# Fitting an antibody to an acidic patch on an ArsR/SmtB regulator

A glutamate, the middle one of three in a row, sits on a loop of the target, a bacterial metalloregulator of the ArsR/SmtB transcription factor family. Here we follow mutations in an antibody Fv modelled against this acidic patch and a neighboring helix. All structures and binding effects are inferred by computation, not observed in experiments.

Target sequence: MTPDIFKLHASFCGIFSSDIRLHIMWLLAEEEKTVTELANALNITVANVSQHLSIMRSLGAVSSRREGRVIYYHIANQKFYQGAQLIREGLLEEMEKRLNAVHLEQKITEDETEVEHEQKEILAD

Starting antibody: VH: QVQLQESGPGLVKPSQTLSLTCTVSGGSTSSRGYYWSWIRQPPGKGLEWIGVIYNGDNTNYSPSLKSRVSISWDTSKNQFSLKLSSVTPADTAVYYCARGGRISPRDYDYYWGQGTMVTVSS VL: QSALTQPPSVSGTPGQSVTISCAGANNDGVNWDRISWYQQLPGTAPKLMIYKVNIRPSGIPDRFSGSKSGNTASLTISGLQAEDEADYYCASLLPLYEWVFGTGTKLTVL

In silico complex, binder last:
Amino acid sequence: MTPDIFKLHASFCGIFSSDIRLHIMWLLAEEEKTVTELANALNITVANVSQHLSIMRSLGAVSSRREGRVIYYHIANQKFYQGAQLIREGLLEEMEKRLNAVHLEQKITEDETEVEHEQKEILAD
Amino acid sequence: QVQLQESGPGLVKPSQTLSLTCTVSGGSTSSRGYYWSWIRQPPGKGLEWIGVIYNGDNTNYSPSLKSRVSISWDTSKNQFSLKLSSVTPADTAVYYCARGGRISPRDYDYYWGQGTMVTVSS
Amino acid sequence: QSALTQPPSVSGTPGQSVTISCAGANNDGVNWDRISWYQQLPGTAPKLMIYKVNIRPSGIPDRFSGSKSGNTASLTISGLQAEDEADYYCASLLPLYEWVFGTGTKLTVL
């Protein structure tokens, strides 16, 4: 039985539907971290972080290691972070294009208004 | 006490591949949670990060060097290695290996080798 | 090109305090919560003195302290001693364990 890669991929991308899980991914890209460190960085409860980590672990996005009594989480594959970065870069580029288009529209409108005002002044003379 | 020692040729001709090995003693390259780096320092100049290997075969390289560099394990000899291809005199530097990582939430373990001088010259 | 700029040199006299700055530009990718400081004595490998802005590893004297403000981190050495004469580098840890090193500062103890 061969898994449907589109269904598998879509299920995994459910990780990205949460701002908290995206933030966890960025924090873990910095360095492996404990649940307490993640909770402090996100200003949310340990229980809440643990729930998100459980989801991410079940989908294979994060792994952990034990060092004595401490558990450190890390991104299971750096490509998960790198892919999320590319998505963010594309999002920001599209937002910038929209801002530039709005600024150009405003500038054209201002220039047209200024020309009309100057022409009315000339004709009034 | 963990110690790191760089080894390899001190002189390399232009266009050849620079190959260095970092031997770890007093600890293990199979220890999890550590990241293992190569850094270099041209004579009289500052430190330059080359790249890292961590958590199995994950690697990350300096953007300026990534087309010429590879870092790999030799777990059987408790070593990790640097290969830098197509060298020029600009690659002349002291090369350091290093291990970074956490001992506890508060404490970091960061050991550097002594460094080995590599000269690229005809 | 380093995103972290340090003064090329600073000097002080024994017993006084000196401060070494590490400055970056806006939006240059530097994580100002992950600034480290390294001491490099002549002819030796760098030694970690401070990490995460202001935390000293075990064995580092408390006369070494770190701080940050805006896009600038600082290393302060109080009670300056002759053995503190060295090169000092700030560094930032970027995602996927990339390190960016500052331009370096030579500290001279007069």

Antibody residues carry H: for the heavy chain or L: for the light, and are numbered sequentially along each chain. Target residues have no prefix.

In the starting design, our first lead, that glutamate, E31, forms a salt bridge with L:R34, while H:R102 pairs with E37. On the helix, CDR-H2 hydrogen-bonds to Q78, and CDR-L3 rests against Y81.

## Candidate 1

The mutation is N to H at position H:58, in CDR-H2. In simulations of the complex, this variant is predicted to bind about as favorably as the current lead.

The asparagine lies against Q78. Histidine keeps that contact, reaches N77 and hydrogen-bonds to the backbone of A76. The added contacts bring no clear advantage, so asparagine stays.

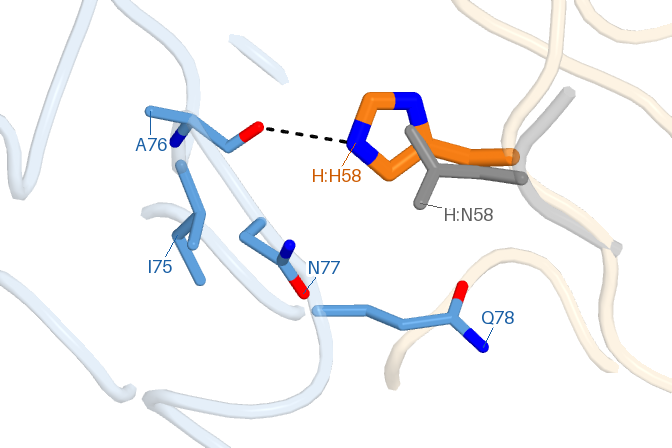
N to H at H:58, with the old side chain gray, the new one orange, and target residues I75, A76, N77 and Q78 blue. These views use one predicted model apiece and draw its polar contacts as dashes; the discussion ignores those that don't recur across predictions.

## Candidate 2

Within CDR-H3, changing I to T at position H:103 sharply decreases predicted affinity.

The isoleucine only grazes E67, yet with the smaller, polar threonine the antibody cannot be placed reliably. So faint a contact does not explain the loss, though isoleucine may help shape the loop. The mutation is dropped.

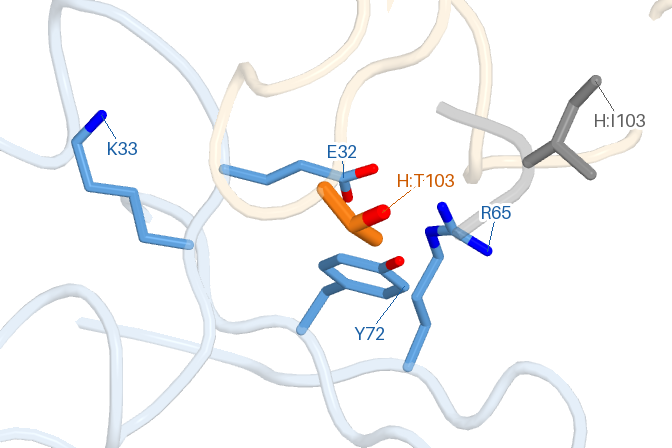
I to T at H:103, overlaid on the earlier pose near E32, K33, R65 and Y72.

## Candidate 3

Computationally, the antibody carrying R to Y at position L:34 binds very unfavorably compared with the current lead.

This CDR-L1 arginine lies against E31 and pairs with its charge. Tyrosine would ease any repulsion from nearby K33, but it cannot form a salt bridge, and no dependable binding mode emerges. The attraction to E31 probably matters more, and arginine is kept.

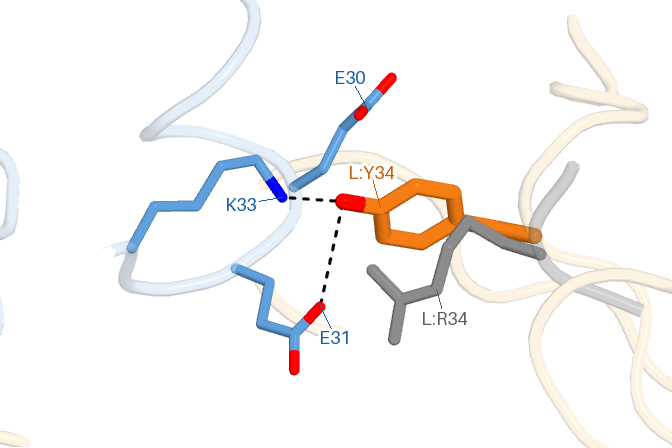
R to Y at L:34, beside E30, E31 and K33.

## Candidate 4

Versus the current lead, the variant with G to E at position H:33 is expected to be a much weaker binder.

This CDR-H1 glycine brushes E32 and R65. Glutamate adds bulk and negative charge near the acidic loop, and the complex becomes uncertain. Repulsion, crowding or backbone strain could each be responsible. Glycine remains.

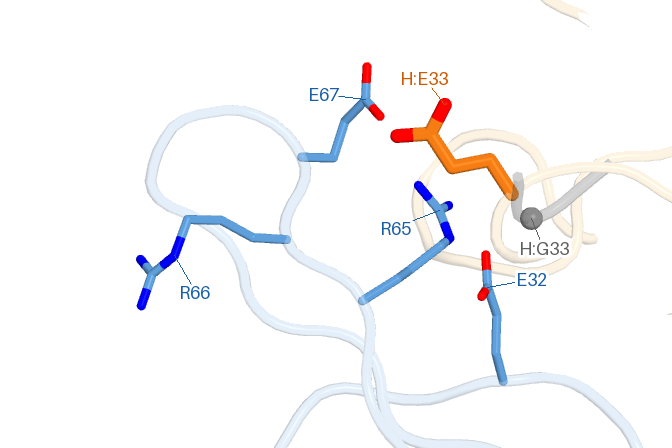
G to E at H:33, overlaid on the earlier pose near E32, R65, R66 and E67.

## Candidate 5

This candidate combines Y to S at position H:54, P to R at position H:105 and Y to F at position L:97. In simulations, it is predicted to bind less favorably than the current lead.

In CDR-H2, the short serine loses tyrosine's hydrogen bond to Q78, and H:T59 also lets go of that residue. In CDR-L3, phenylalanine lacks the hydroxyl to bond with the E32 backbone. In CDR-H3, where proline skims the target, arginine gains a salt bridge to E67 and a hydrogen bond to Y72. Other bonds form to E31 and I75, but the losses seem to outweigh the gains, and the set is discarded.

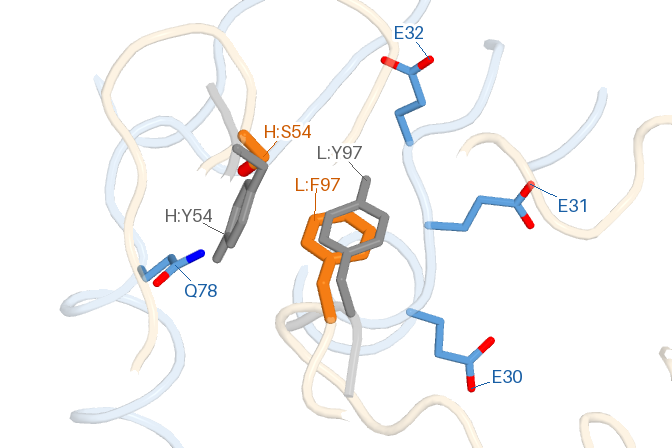
Y to F at L:97 and Y to S at H:54, with E30, E31, E32 and Q78.

## Candidate 6

On its own, P to R at position H:105 greatly decreases the antibody's computed affinity.

Proline lightly touches E37, V70 and Y72, and its rigidity may help organize CDR-H3. With arginine, no convincing pose is found, so the salt bridge in candidate 5 apparently depends on the accompanying mutations. The current lead stands.

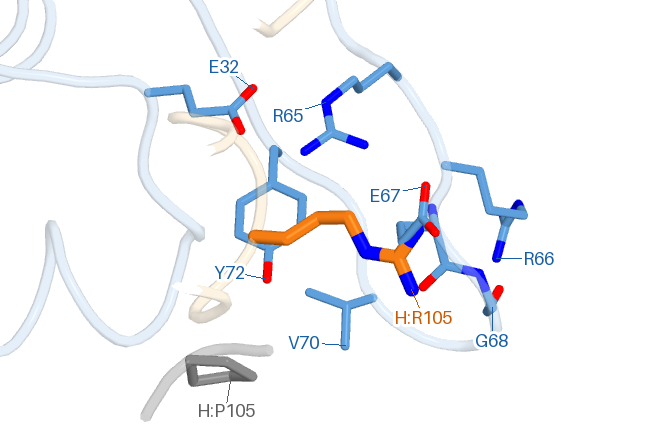
P to R at H:105, overlaid on the earlier pose near R65, E67, V70 and Y72.

## Candidate 7

Computationally, the antibody carrying E to R at position L:98 binds favorably compared with the current lead.

Neither side chain at this CDR-L3 position keeps steady contact with the target. The gains appear elsewhere: H:R32 settles against R65, H:N60 hydrogen-bonds to Q78, and L:L96 nestles against A29. Reversing the charge may suit the acidic site at a distance, or may adjust the loops. This candidate becomes the current lead.

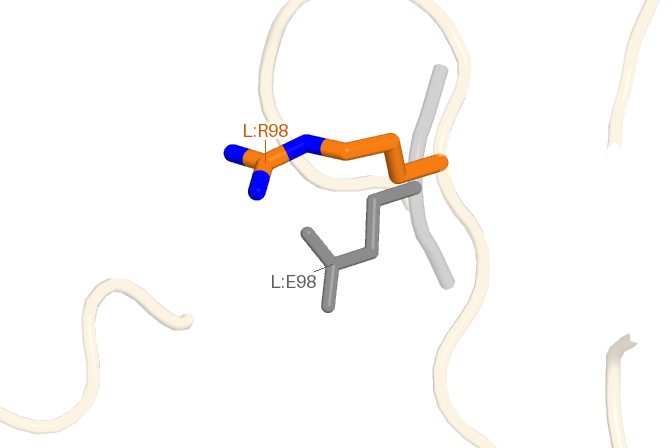
E to R at L:98, with no target residue close enough to draw.

## Candidate 8

The mutations are R to G at position H:32, I to T at position H:103 and P to S at position H:105. Versus the current lead, this variant is expected to be about as good a binder.

Glycine gives up most of the contact with R65. Serine loses proline's packing against V70 and, like the threonine, merely skims Y72. H:S104 loses its backbone bond to Y72, while L:R34 gains contact with E30. These shifts may offset one another, and the set is not adopted.

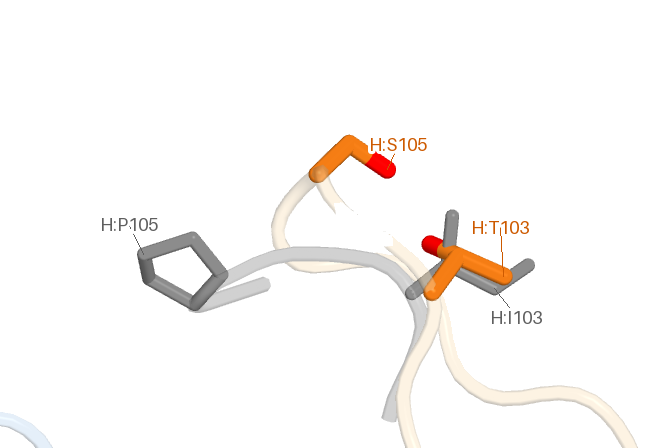
P to S at H:105 and I to T at H:103, with the old binder overlaid on the new pose and no target residue close enough to draw.

## Candidate 9

Here N to L at position H:55 joins N to L at position H:58 and P to Y at position H:105. In simulations, the variant is predicted to bind far less favorably than the current lead.

H:N55 sits at the edge of target residues H74 and I75, and H:N58 now hydrogen-bonds to the Q78 backbone. Leucine side chains cannot make such bonds, and tyrosine may crowd V70. The variant has no reliable pose, and no single mutation can be blamed. None is kept.

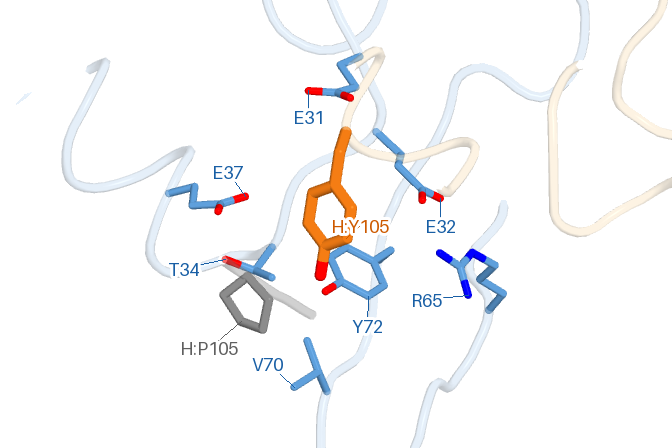
P to Y at H:105, overlaid on the earlier pose near E37, R65, V70 and Y72.

## Candidate 10

Together, N to Q at position H:55, R to L at position H:102 and R to D at position L:34 steeply decrease predicted affinity.

Glutamine is a mild substitution, but leucine cannot preserve CDR-H3's salt bridge to E37, and aspartate puts a negative charge opposite E31. Poorer charge matching plausibly explains why the antibody finds no settled position, although the effects cannot be separated. The current lead is unchanged.

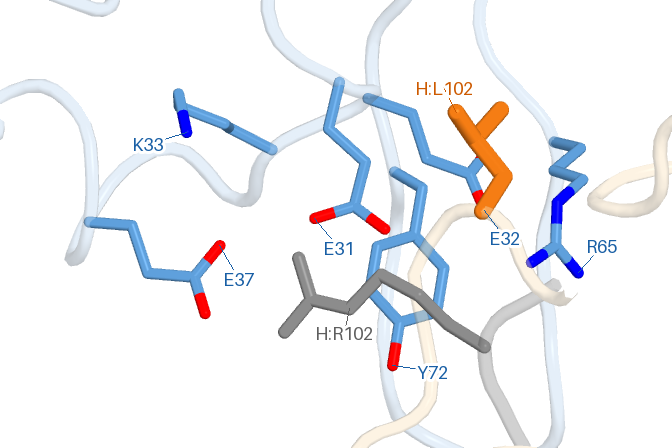
R to L at H:102, overlaid on the earlier pose near E31, E32, E37 and Y72.

## Candidate 11

This antibody carries R to K at position H:102, R to W at position L:34 and L to E at position L:96. Computationally, it binds very unfavorably compared with the current lead.

Lysine keeps the charge facing E37 but has less reach and hydrogen-bonding capacity. Tryptophan cannot pair with the charge of E31. Glutamate puts an acid where leucine fits among A29, Q78, Y81 and Q82. Any of these could account for the ill-defined complex, and all are dropped.

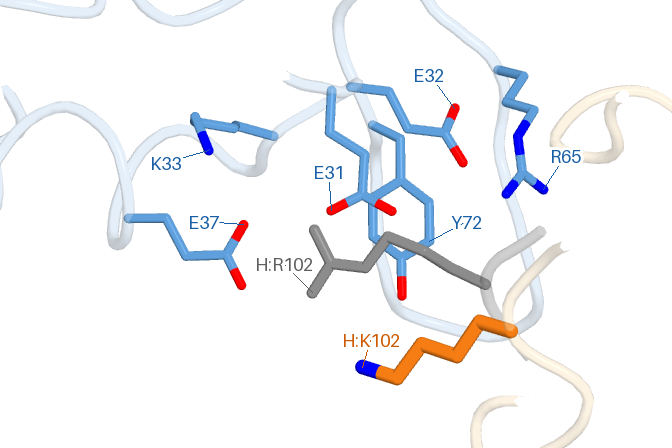
R to K at H:102, overlaid on the earlier pose near E31, E32, E37 and Y72.

## Candidate 12

I to T at position H:103 returns, now as the only change to the current lead. Versus that design, it is expected to be a much weaker binder.

Isoleucine's faint contact with E67 disappears, threonine finds no lasting partner, and H:N58 loses its bond to the Q78 backbone. This again suggests an indirect structural role, one that depends on context, since candidate 8 tolerates threonine. Isoleucine stays.

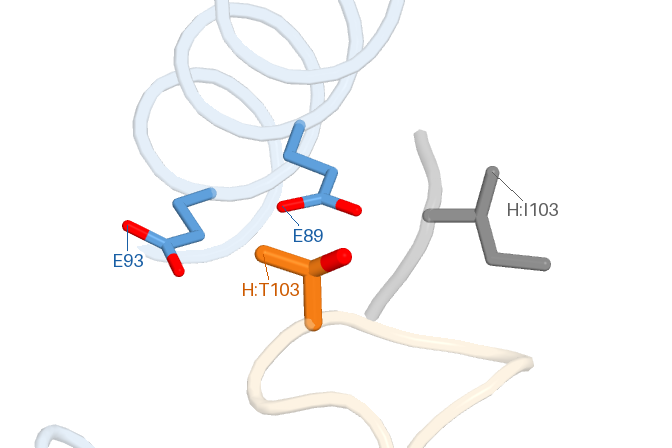
I to T at H:103, with the old binder overlaid on the new pose and E89 and E93 drawn.

## Candidate 13

In simulations, the variant with N to Y at position H:58 is predicted to bind far less favorably than the current lead.

Tyrosine lies against N77 and Q78 and bonds to the backbone of A76 instead of Q78. Elsewhere, H:N60 loses its bond to Q78 and L:L96 its packing against A29. Histidine makes the same local contacts harmlessly in candidate 1, so the larger ring may disturb the fit gained since then. Asparagine is retained.

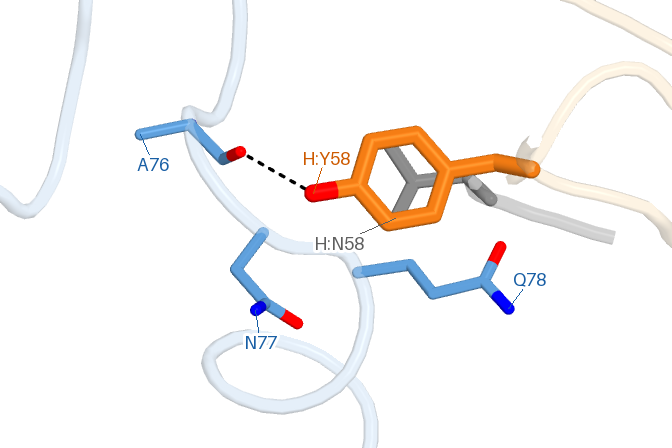
N to Y at H:58, beside A76, N77 and Q78.

## Candidate 14

Combining R to G at position H:32, P to S at position H:105 and W to Q at position L:99 increases the antibody's predicted affinity.

Glycine only brushes R65, serine leaves V70, and neither residue at L:99, in CDR-L3, steadily touches the target. Instead, contacts with the acidic patch rearrange. H:S104 and the backbone of H:I103 hydrogen-bond to E31, and L:R34 bonds to the E30 backbone. In exchange, E31 loses its bond to H:Y108 and its packing with H:R102, and H:S104 releases Y72.

Smaller side chains may let the loops settle differently, but no mutation can be credited alone. All three pass into the current lead.

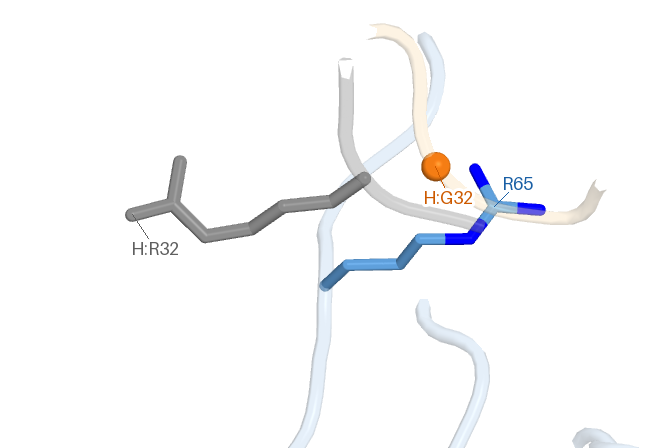
R to G at H:32, beside R65.

## Candidate 15

Computationally, the antibody carrying R to G at position L:34 binds very unfavorably compared with the current lead.

The arginine now forms salt bridges with both E30 and E31, besides bonding to the E30 backbone. Glycine has no side chain to offer them, and no trustworthy pose remains. Arginine stays.

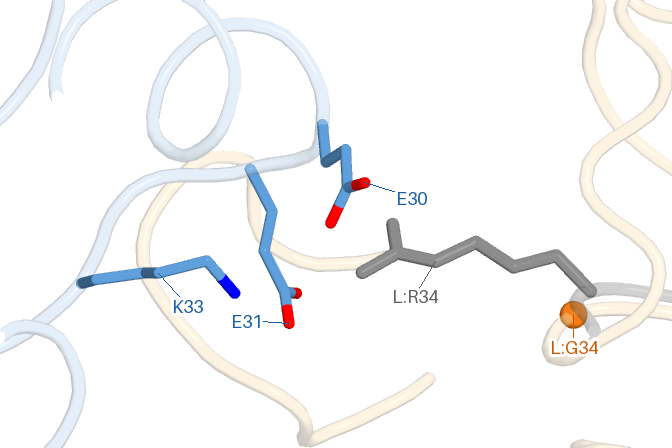
R to G at L:34, overlaid on the earlier pose near E30, E31 and K33.

## The resulting design

The best design is candidate 14, predicted to bind far better than the start, with a confidently modelled interface. It carries R to G at H:32, P to S at H:105, E to R at L:98 and W to Q at L:99.

Final antibody: VH: QVQLQESGPGLVKPSQTLSLTCTVSGGSTSSGGYYWSWIRQPPGKGLEWIGVIYNGDNTNYSPSLKSRVSISWDTSKNQFSLKLSSVTPADTAVYYCARGGRISSRDYDYYWGQGTMVTVSS VL: QSALTQPPSVSGTPGQSVTISCAGANNDGVNWDRISWYQQLPGTAPKLMIYKVNIRPSGIPDRFSGSKSGNTASLTISGLQAEDEADYYCASLLPLYRQVFGTGTKLTVL

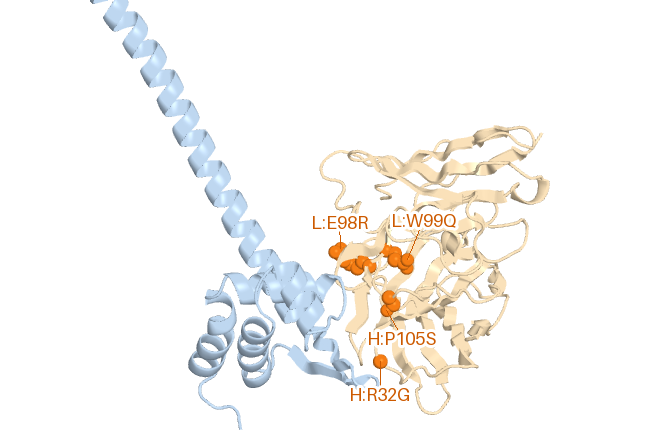
The final complex, with the target pale blue, the binder pale orange and side chains that differ from the start as orange spheres.

## What this target wants

The predictions favor positive charge and hydrogen-bond donors facing the glutamates. Arginine at L:34 has the clearest support. Arginine at H:102, paired with E37, also looks valuable, although it is never changed alone. H:S104, the H:I103 backbone and L:Y97 supply further bonds to the acidic loop.

At the helix, the models favor polar partners for Q78, namely H:Y54, H:N58, H:N60 and the backbone of H:T59. Nonpolar L:P95 and L:L96 cover A29 and Y81.

The predictions argue against neutral or acidic residues at L:34, glutamate at H:33 and tyrosine at H:58, and against threonine at H:103 or arginine at H:105 as lone changes. They favor keeping the central contacts and varying the residues around them, where a mutation can improve the modelled fit without touching the target.